The target is the ribonuclease P protein component from Actinomycetes.

Target sequence: MLSSPHRLRSGGDIRATTRRGRRAGSRTVLAHARLGVRGPAEPTRVAFVVGRQVGNAVTRNQVKRRLRAQMRPRLTSVPGGSDLVLRALPAAATASSPTLSSDLDRVLGRLAPAPERSGR

Starting nanobody (VHH), numbered sequentially along the chain: AVQLQASGGGFVQPGGSLRLSCAASGFTLSFYVMGWFRQAPGKEREFVSAIRWNDGSTYYADSVKGRFTISRDNSKNTVYLQMNSLRAEDTATYYCARYRFGSGLSIGDEKGYNVWGQGTQVTVSS

The two are predicted to dock like this:
Amino acid sequence: MLSSPHRLRSGGDIRATTRRGRRAGSRTVLAHARLGVRGPAEPTRVAFVVGRQVGNAVTRNQVKRRLRAQMRPRLTSVPGGSDLVLRALPAAATASSPTLSSDLDRVLGRLAPAPERSGR
Amino acid sequence: AVQLQASGGGFVQPGGSLRLSCAASGFTLSFYVMGWFRQAPGKEREFVSAIRWNDGSTYYADSVKGRFTISRDNSKNTVYLQMNSLRAEDTATYYCARYRFGSGLSIGDEKGYNVWGQGTQVTVSS
Repeated sequence: MLSSPHRLRSGGDIRATTRRGRRAGSRTVLAHARLGVRGPAEPTRVAFVVGRQVGNAVTRNQVKRRLRAQMRPRLTSVPGGSDLVLRALPAAATASSPTLSSDLDRVLGRLAPAPERSGR
Repeated sequence: AVQLQASGGGFVQPGGSLRLSCAASGFTLSFYVMGWFRQAPGKEREFVSAIRWNDGSTYYADSVKGRFTISRDNSKNTVYLQMNSLRAEDTATYYCARYRFGSGLSIGDEKGYNVWGQGTQVTVSS
């Protein structure tokens, strides 16, 4: 479970991240990120969004718990002061843990900062 | 091109010191965890130390705690490993590496690193 300092709660910050952040998707999860938008010593914050298309309330809560557990070990690799929104897609309801893990690896890797242009 | 260049290795007597450098090019270090690994002949590559660039958090293998210090210089885009009180068992090729963004693996797991520098040899011999 992510601790309280790592929870993104502000609706305004969630909307800003969704609308203005970098975006990457997979079969089970869609992610948005604004990397380093706060001071580097501030905790990275994550919002987990699981809509009705994923399932009933029990299913939505289970998917949210699974995504939180998967994201927790990955906080080390994300710079401090970042805001992330992780949105479950309908396939997340029936996905295996390895599938969720692999999809999360893929979307986070695609959200990494672009390489500095080094010439041709 | 993303590149890491490790340097500063050499011969040193037991109890001596060396400072290794890892210069990064093709990316800024401000979003990444950087690590040092080492491999002695006939052994598996093992974790030595890591630093999270933007907040300076540090990690050390138990075998080097209190003797090695990882640090950084933002102006030179470079990570350092200060190695003090060197022992024969520290003899190895030392590699610097960049931790994969978004990895869920342990900071000490080499499979979590996806950019590697060439090695620099450290030999501790009387």

Every structure described here, and every gain, loss or lack of change in binding, was computed rather than measured.

The first mutant combined Val33Thr in CDR1 with Arg52Asn in CDR2, and its predicted binding was greatly reduced. Val33 had only grazed the target's Thr76, but Arg52 had hydrogen-bonded to the target backbone at Val78 and rested against Pro79. The mutant could not be placed reliably on the target. Asparagine may have been too short to reach that backbone, although the more polar residue at 33 could also have mattered. The starting design remained the incumbent.

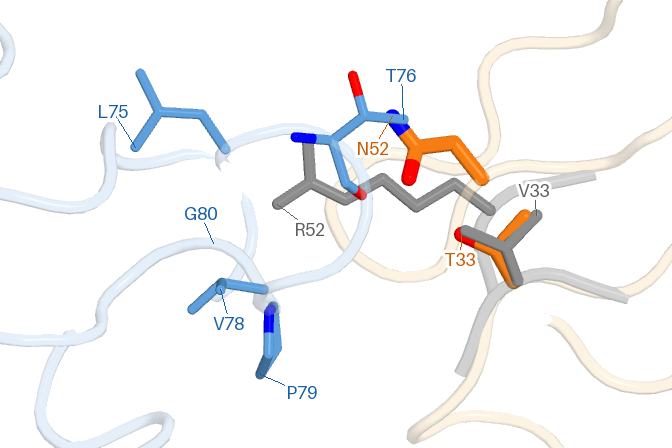
Arg52Asn and Val33Thr laid onto the earlier pose, with old side chains in gray, new ones in orange and target residues, including Thr76, Val78 and Pro79, in blue. Each close-up shows one of several predicted models, with close polar atoms joined by dashes; only those that persist from model to model count as bonds in the text.

Phe27Trp and Tyr32Ile, both in CDR1, gave a far poorer predicted binder. Phe27 had lightly touched the target's Glu116, and Tyr32 its Ala112 and Pro113. No dependable binding mode emerged for the mutant, and such marginal contacts did not explain so large a loss. The original aromatics may have helped to shape the loop.

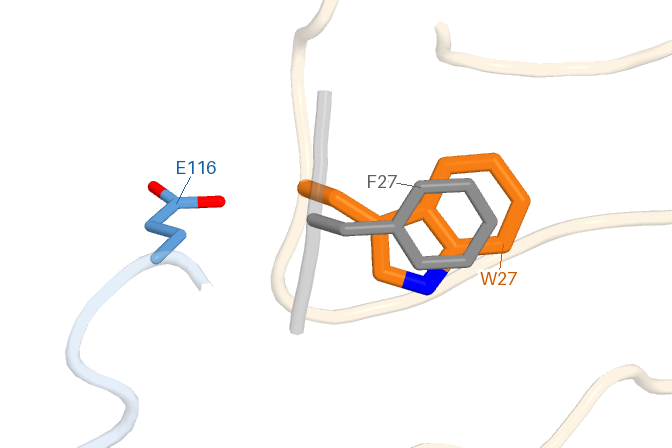
Phe27Trp laid onto the earlier pose, beside target Glu116.

With Phe31Tyr in CDR1 and Arg52Lys in CDR2, predicted binding improved, and this mutant became the incumbent. Phe31 had lain against the target's Leu35, Pro79 and Pro113, of which tyrosine kept only Pro113. Lys52 gave up the arginine's contacts and merely brushed target Thr76. Meanwhile, the binder's Trp53 gained packing against target Pro79 and Gly80. The benefit may thus have come through a neighbor settling differently, though neither change could be credited alone.

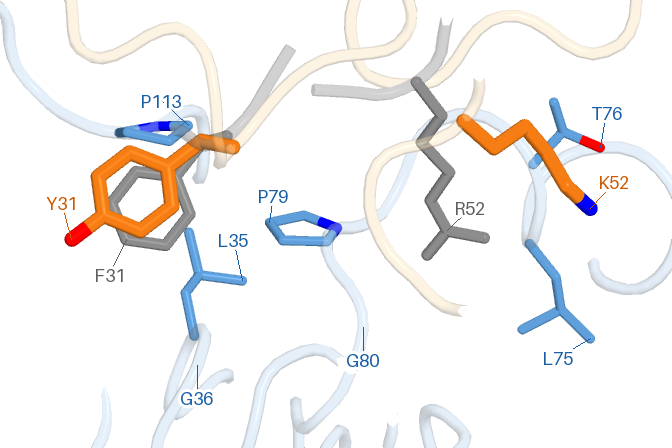
Phe31Tyr and Arg52Lys with target Leu35, Thr76, Pro79 and Pro113.

Trp53Leu in CDR2 and Arg100Asn in CDR3 sharply reduced predicted binding. The tryptophan had covered the target's Val78, Pro79 and Gly80, whereas the arginine had only skimmed its Ser77. The mutant's position on the target was uncertain. Losing a broad ring and losing a long, charged side chain were both plausible causes.

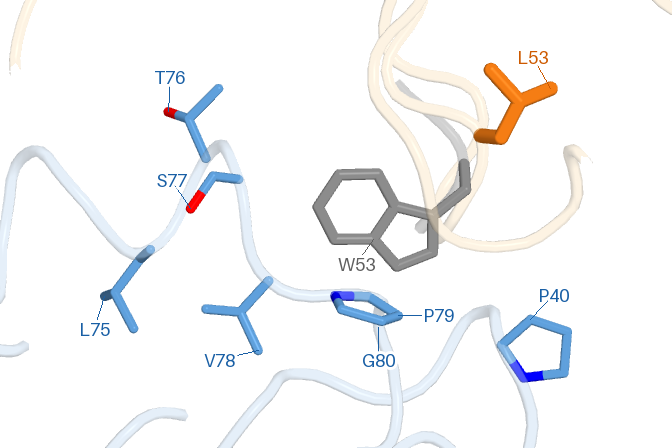
Trp53Leu laid onto the earlier pose, near target Val78, Pro79 and Gly80.

Ser57Thr in CDR2 and Tyr99Leu in CDR3 left predicted binding essentially unchanged, so the incumbent stayed. Position 57 made no lasting contact with either side chain. Tyr99 had leaned on the target's Thr76 and Ser77, and leucine retained only Ser77. Elsewhere, the binder's Trp53 lost its packing on Pro79 and Gly80, while Lys52 gained hydrogen bonds to the target backbone at Leu75, Thr76 and Val78. These gains and losses may have roughly canceled.

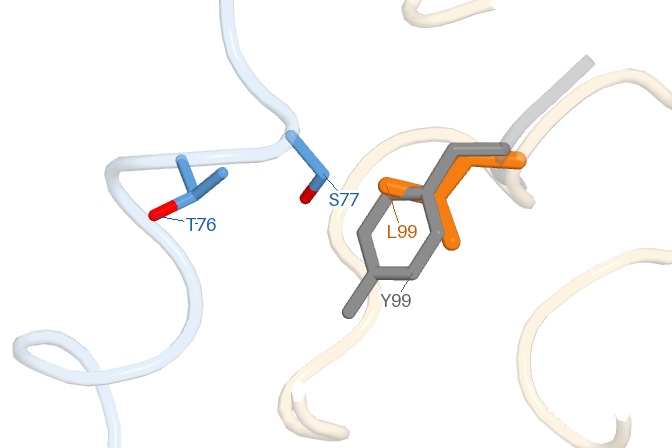
Tyr99Leu with target Thr76 and Ser77.

The next mutant carried Ser103Gln and Gly104Ala in CDR3 and was a much poorer predicted binder. Both original residues had made only glancing contact around the target's Pro73 and Arg74. Gln103 now formed a backbone hydrogen bond to target Ser77, and Ala104 sat against Pro73 and Arg74. The added contacts did not account for the loss, a reminder that a closer fit need not be a more favorable one.

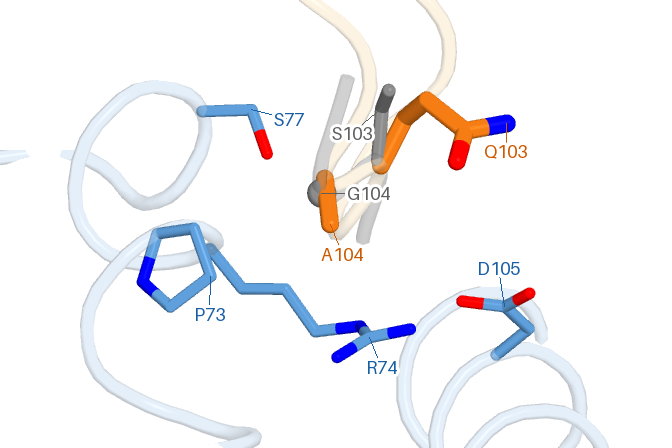
Ser103Gln and Gly104Ala with target Pro73, Arg74, Ser77 and Asp105.

Phe101Thr and Gly104Ile, also in CDR3, greatly reduced predicted binding. Phe101 had nestled among the target's Leu35, Ser77, Val78, Pro79, Leu108, Leu111, Ala112 and Pro113, a largely nonpolar patch well suited to a phenyl ring. No convincing complex was obtained for the mutant. A small, polar threonine probably could not fill that space, and the branched isoleucine may also have strained the loop near target Pro73 and Arg74.

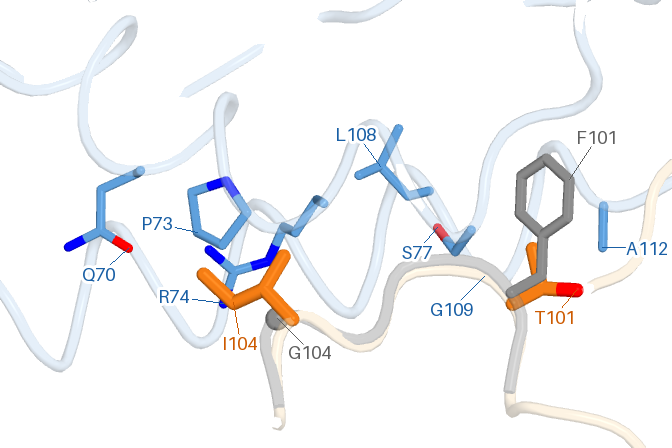
Phe101Thr and Gly104Ile laid onto the earlier pose, near target Pro73, Arg74, Leu108 and Ala112.

Pairing Trp53Phe in CDR2 with Ser103Gln in CDR3 produced a poorer predicted binder. Unlike the tryptophan, which had spanned target Val78 to Gly80, the smaller ring found no steady contact, and the binder's Tyr32 lost its packing on target Pro113. Gln103 again made a backbone hydrogen bond to target Ser77. Lost packing might have contributed, but glutamine at 103 had now appeared in two unfavorable mutants and was also suspect.

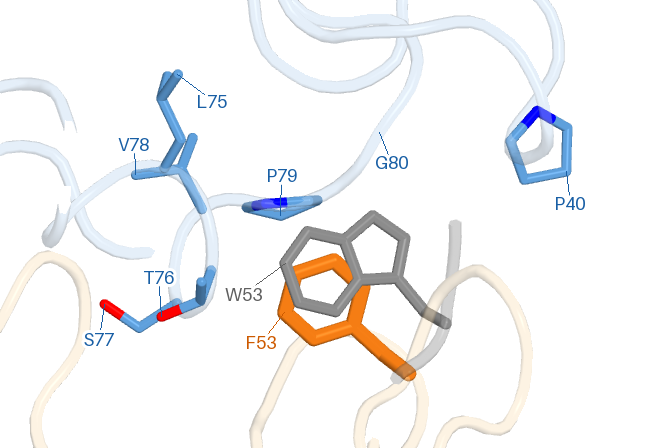
Trp53Phe with target Pro40, Val78, Pro79 and Gly80.

When Arg100His and Phe101Tyr were introduced into CDR3, predicted binding was severely reduced. Arg100 had scarcely touched target Ser77, while Phe101 had occupied the nonpolar patch. The mutant's placement was too uncertain to assign contacts. Tyrosine adds only a hydroxyl, but burying one without a hydrogen-bond partner is costly, which offered one explanation alongside the loss of arginine.

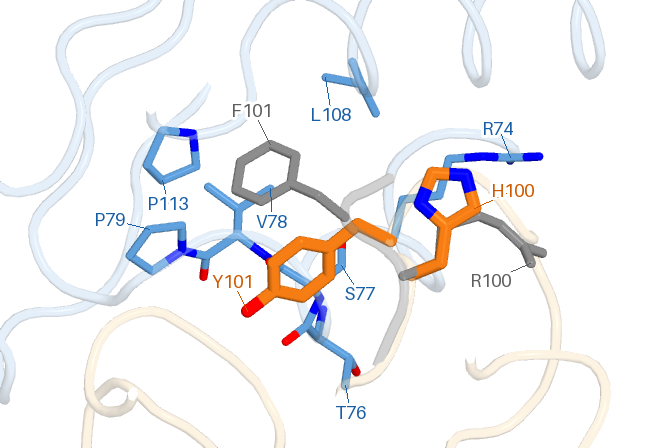
Phe101Tyr and Arg100His laid onto the earlier pose, near target Ser77, Val78, Leu108 and Pro113.

Tyr99Asn together with Phe101Tyr made a far poorer predicted binder. These CDR3 changes removed the ring that had rested on the target's Thr76 and Ser77 and added a hydroxyl to the ring in the nonpolar patch. Again, no reliable complex emerged. The repeat pointed toward tyrosine at 101, without clearing its partner change.

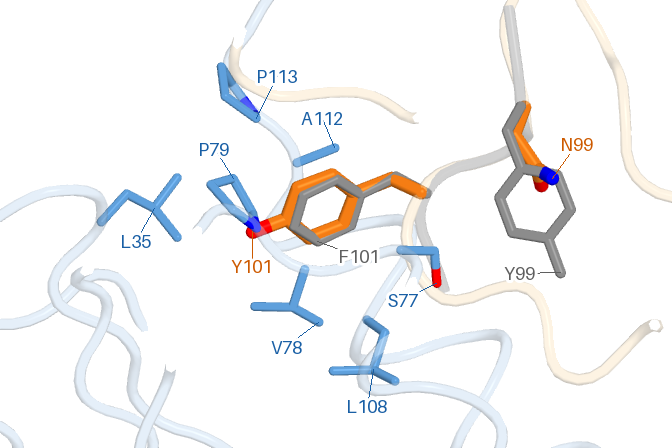
Phe101Tyr and Tyr99Asn with target Leu35, Ser77, Pro79 and Leu108.

Gly104Pro and Asn114Asp, both in CDR3, improved predicted binding and were carried forward in a new incumbent. Proline packed against the target's Pro73 and Arg74, which glycine had only brushed, while position 114 had no steady contact before or after. In this design, the binder's Arg100 also formed a salt bridge with target Asp105. Alanine at 104 had made similar contacts in a much poorer mutant, so any benefit from proline may have owed more to its restraint of the backbone than to packing alone.

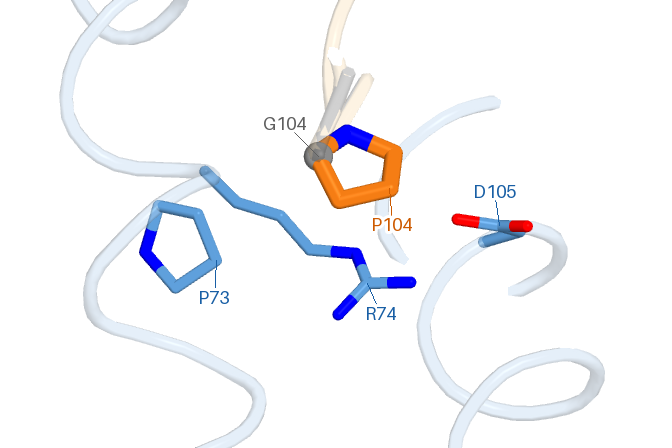
Gly104Pro with target Pro73, Arg74 and Asp105.

Adding Gly26Ile in CDR1 and Phe101Tyr in CDR3 to this incumbent reduced predicted binding greatly. Gly26 had just reached target Pro115, and Phe101 had still filled the nonpolar patch. The mutant had no well-defined binding mode. Replacing glycine could have distorted CDR1, but tyrosine at 101 had now accompanied large losses with three different partners, suggesting that the patch disfavored its hydroxyl.

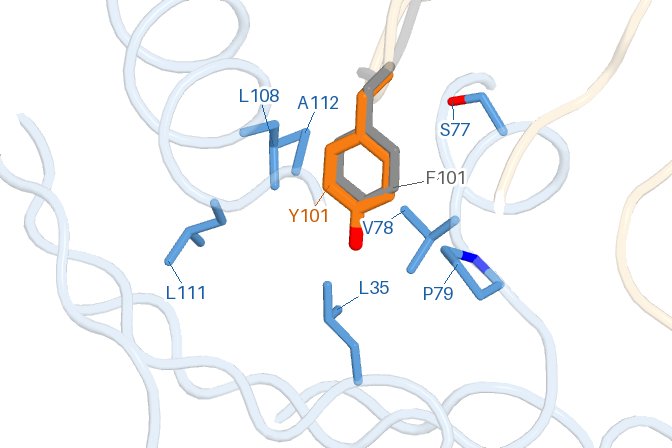
Phe101Tyr with target Leu35, Val78, Leu108 and Ala112.

A mutant with Ser103Ala and the reversal Pro104Gly in CDR3 was a poorer predicted binder. Alanine kept the serine's faint contacts, but glycine gave up the packing on target Pro73 and Arg74. The binder's Arg100 lost its salt bridge, and Phe101 no longer packed against target Ser77 and Leu108. A new hydrogen bond from binder Thr28 to target Glu116 apparently did not compensate. This fitted the idea that proline positioned the rest of CDR3, though the serine may have played a part.

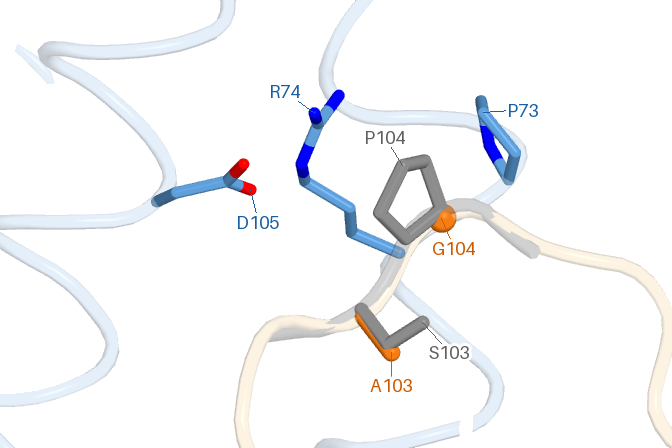
Pro104Gly and Ser103Ala with target Pro73, Arg74 and Asp105.

With Arg100Asn and Pro104Gln in CDR3, predicted binding was sharply reduced. The incumbent had used these positions for the salt bridge to target Asp105 and for packing on Pro73 and Arg74, and the mutant could not be confidently positioned. A short, neutral asparagine cannot form that ion pair, and glutamine lacks proline's rigidity, so both changes may have hurt.

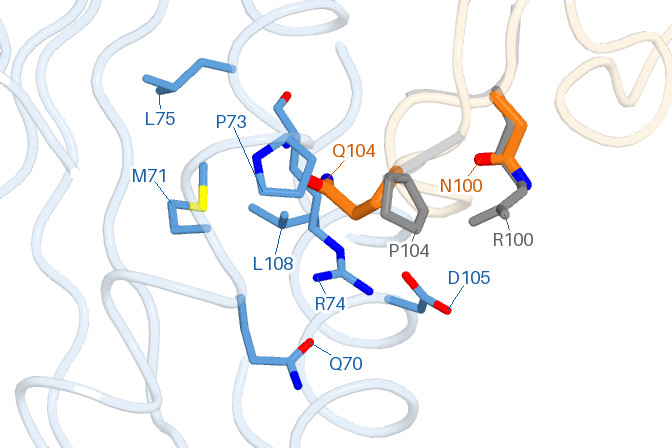
Pro104Gln and Arg100Asn laid onto the earlier pose, near target Pro73, Arg74 and Asp105.

Ser103Arg and Pro104Asp in CDR3 yielded a much poorer predicted binder. Where serine had made little contact, Arg103 formed a backbone hydrogen bond to target Ser77 and a salt bridge with Asp105. Asp104 kept the proline's packing and paired with target Arg74, and the binder's Tyr31 gained contact with target Pro79. However, Asp104 also lay close to the like-charged target Asp105, the binder's Arg100 lost its own bridge to that residue, and Phe101 lost its packing on Ser77. Repulsion and a looser loop may have outweighed the new ion pairs.

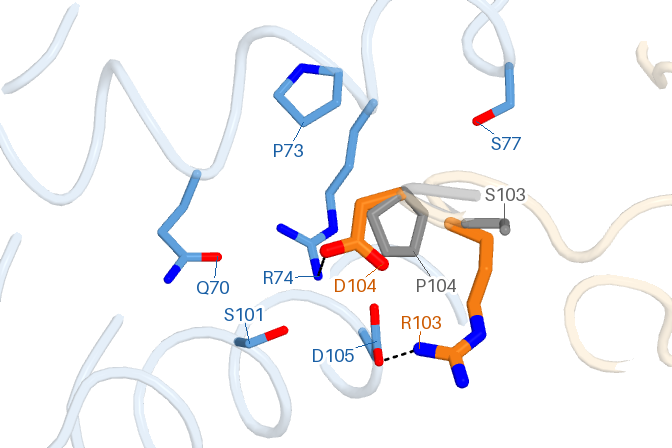
Pro104Asp and Ser103Arg with target Pro73, Arg74, Ser77 and Asp105.

Gly102Tyr and Pro104Phe placed two aromatics in CDR3 and greatly reduced predicted binding. Gly102 had made backbone hydrogen bonds to the target's Arg74 and Ser77, with Pro104 resting on the same helix. No trustworthy arrangement was found for the mutant. Such a close backbone approach probably left little room for a ring, and the proline's restraint was gone too.

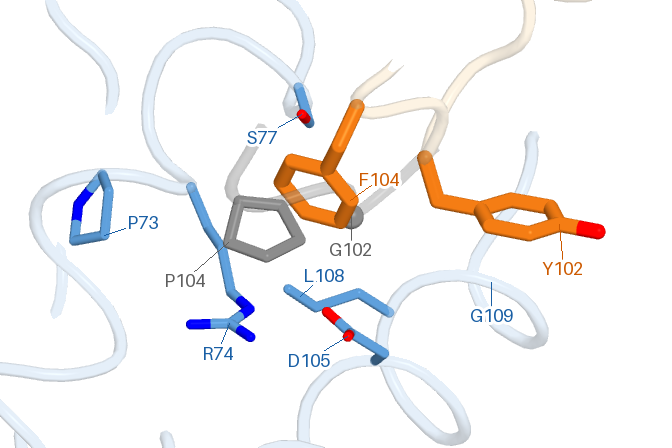
Gly102Tyr and Pro104Phe laid onto the earlier pose, near target Pro73, Arg74, Ser77 and Asp105.

Trp53Phe in CDR2 with Leu105Tyr in CDR3 gave a better predicted binder, which became the incumbent. Trp53 had packed on target Val78, Pro79 and Gly80 and hydrogen-bonded to the backbone of Thr76 and Val78. Phe53 made no steady contact, but the binder's Lys52 took over those hydrogen bonds. Its Tyr31 also gained packing on target Pro79, while Phe101 lost that on Ser77. Binder position 105 had no lasting contact as leucine or tyrosine. The handover to lysine, not seen in the earlier Trp53Phe mutant, may have made the tryptophan dispensable, although the contacts did not fully explain the gain.

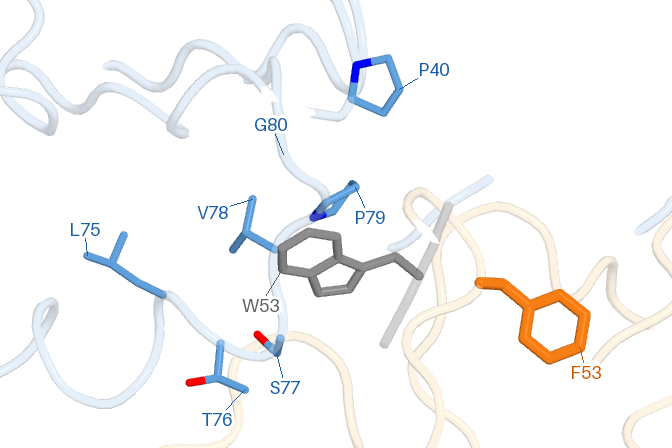
Trp53Phe with target Thr76, Val78, Pro79 and Gly80.

This last incumbent was the best design overall and a far better predicted binder than the starting nanobody. It carried Phe31Tyr, Arg52Lys, Trp53Phe, Gly104Pro, Leu105Tyr and Asn114Asp.

Final sequence: AVQLQASGGGFVQPGGSLRLSCAASGFTLSYYVMGWFRQAPGKEREFVSAIKFNDGSTYYADSVKGRFTISRDNSKNTVYLQMNSLRAEDTATYYCARYRFGSPYSIGDEKGYDVWGQGTQVTVSS

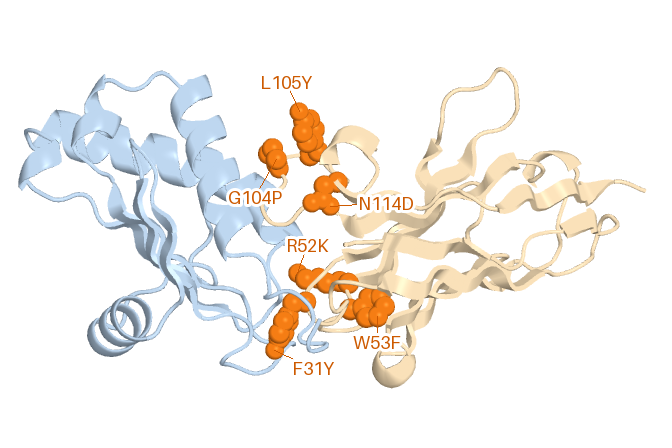
The whole final complex, with the target in pale blue, the binder in pale orange and side chains that differ from the start as orange spheres.

Against this target, the predictions favored an interface centered on CDR3. Its core was a phenylalanine at binder position 101, set among the target's Leu35, Val78, Pro79, Leu108, Ala112 and Pro113. Around it, they favored glycine at 102 for backbone hydrogen bonds to target Arg74 and Ser77, arginine at 100 to pair with target Asp105, a small serine at 103 and a rigid proline at 104 against target Arg74. Tyrosine at 99 covered target Thr76 and Ser77, although leucine was tolerated there in one mutant.

In CDR2, the favored designs offered a long hydrogen-bond donor, finally Lys52, to the target backbone at Thr76 and Val78. The binder's Asn54 bonded to the backbone of target Gly80 and, with Asp55, rested on target Pro40. In CDR1, aromatic rings at 31 and 32 lay against target Pro113, with Tyr31 also reaching Pro79.

The predictions disfavored a small or hydroxyl-bearing residue at binder position 101, bulk at 102 or 103, loss of Arg100 or Pro104, a short side chain at 52, and an acidic group beside target Asp105. Because every mutant carried two changes, these preferences remain inferences, firmest where the same pattern recurred with different partners.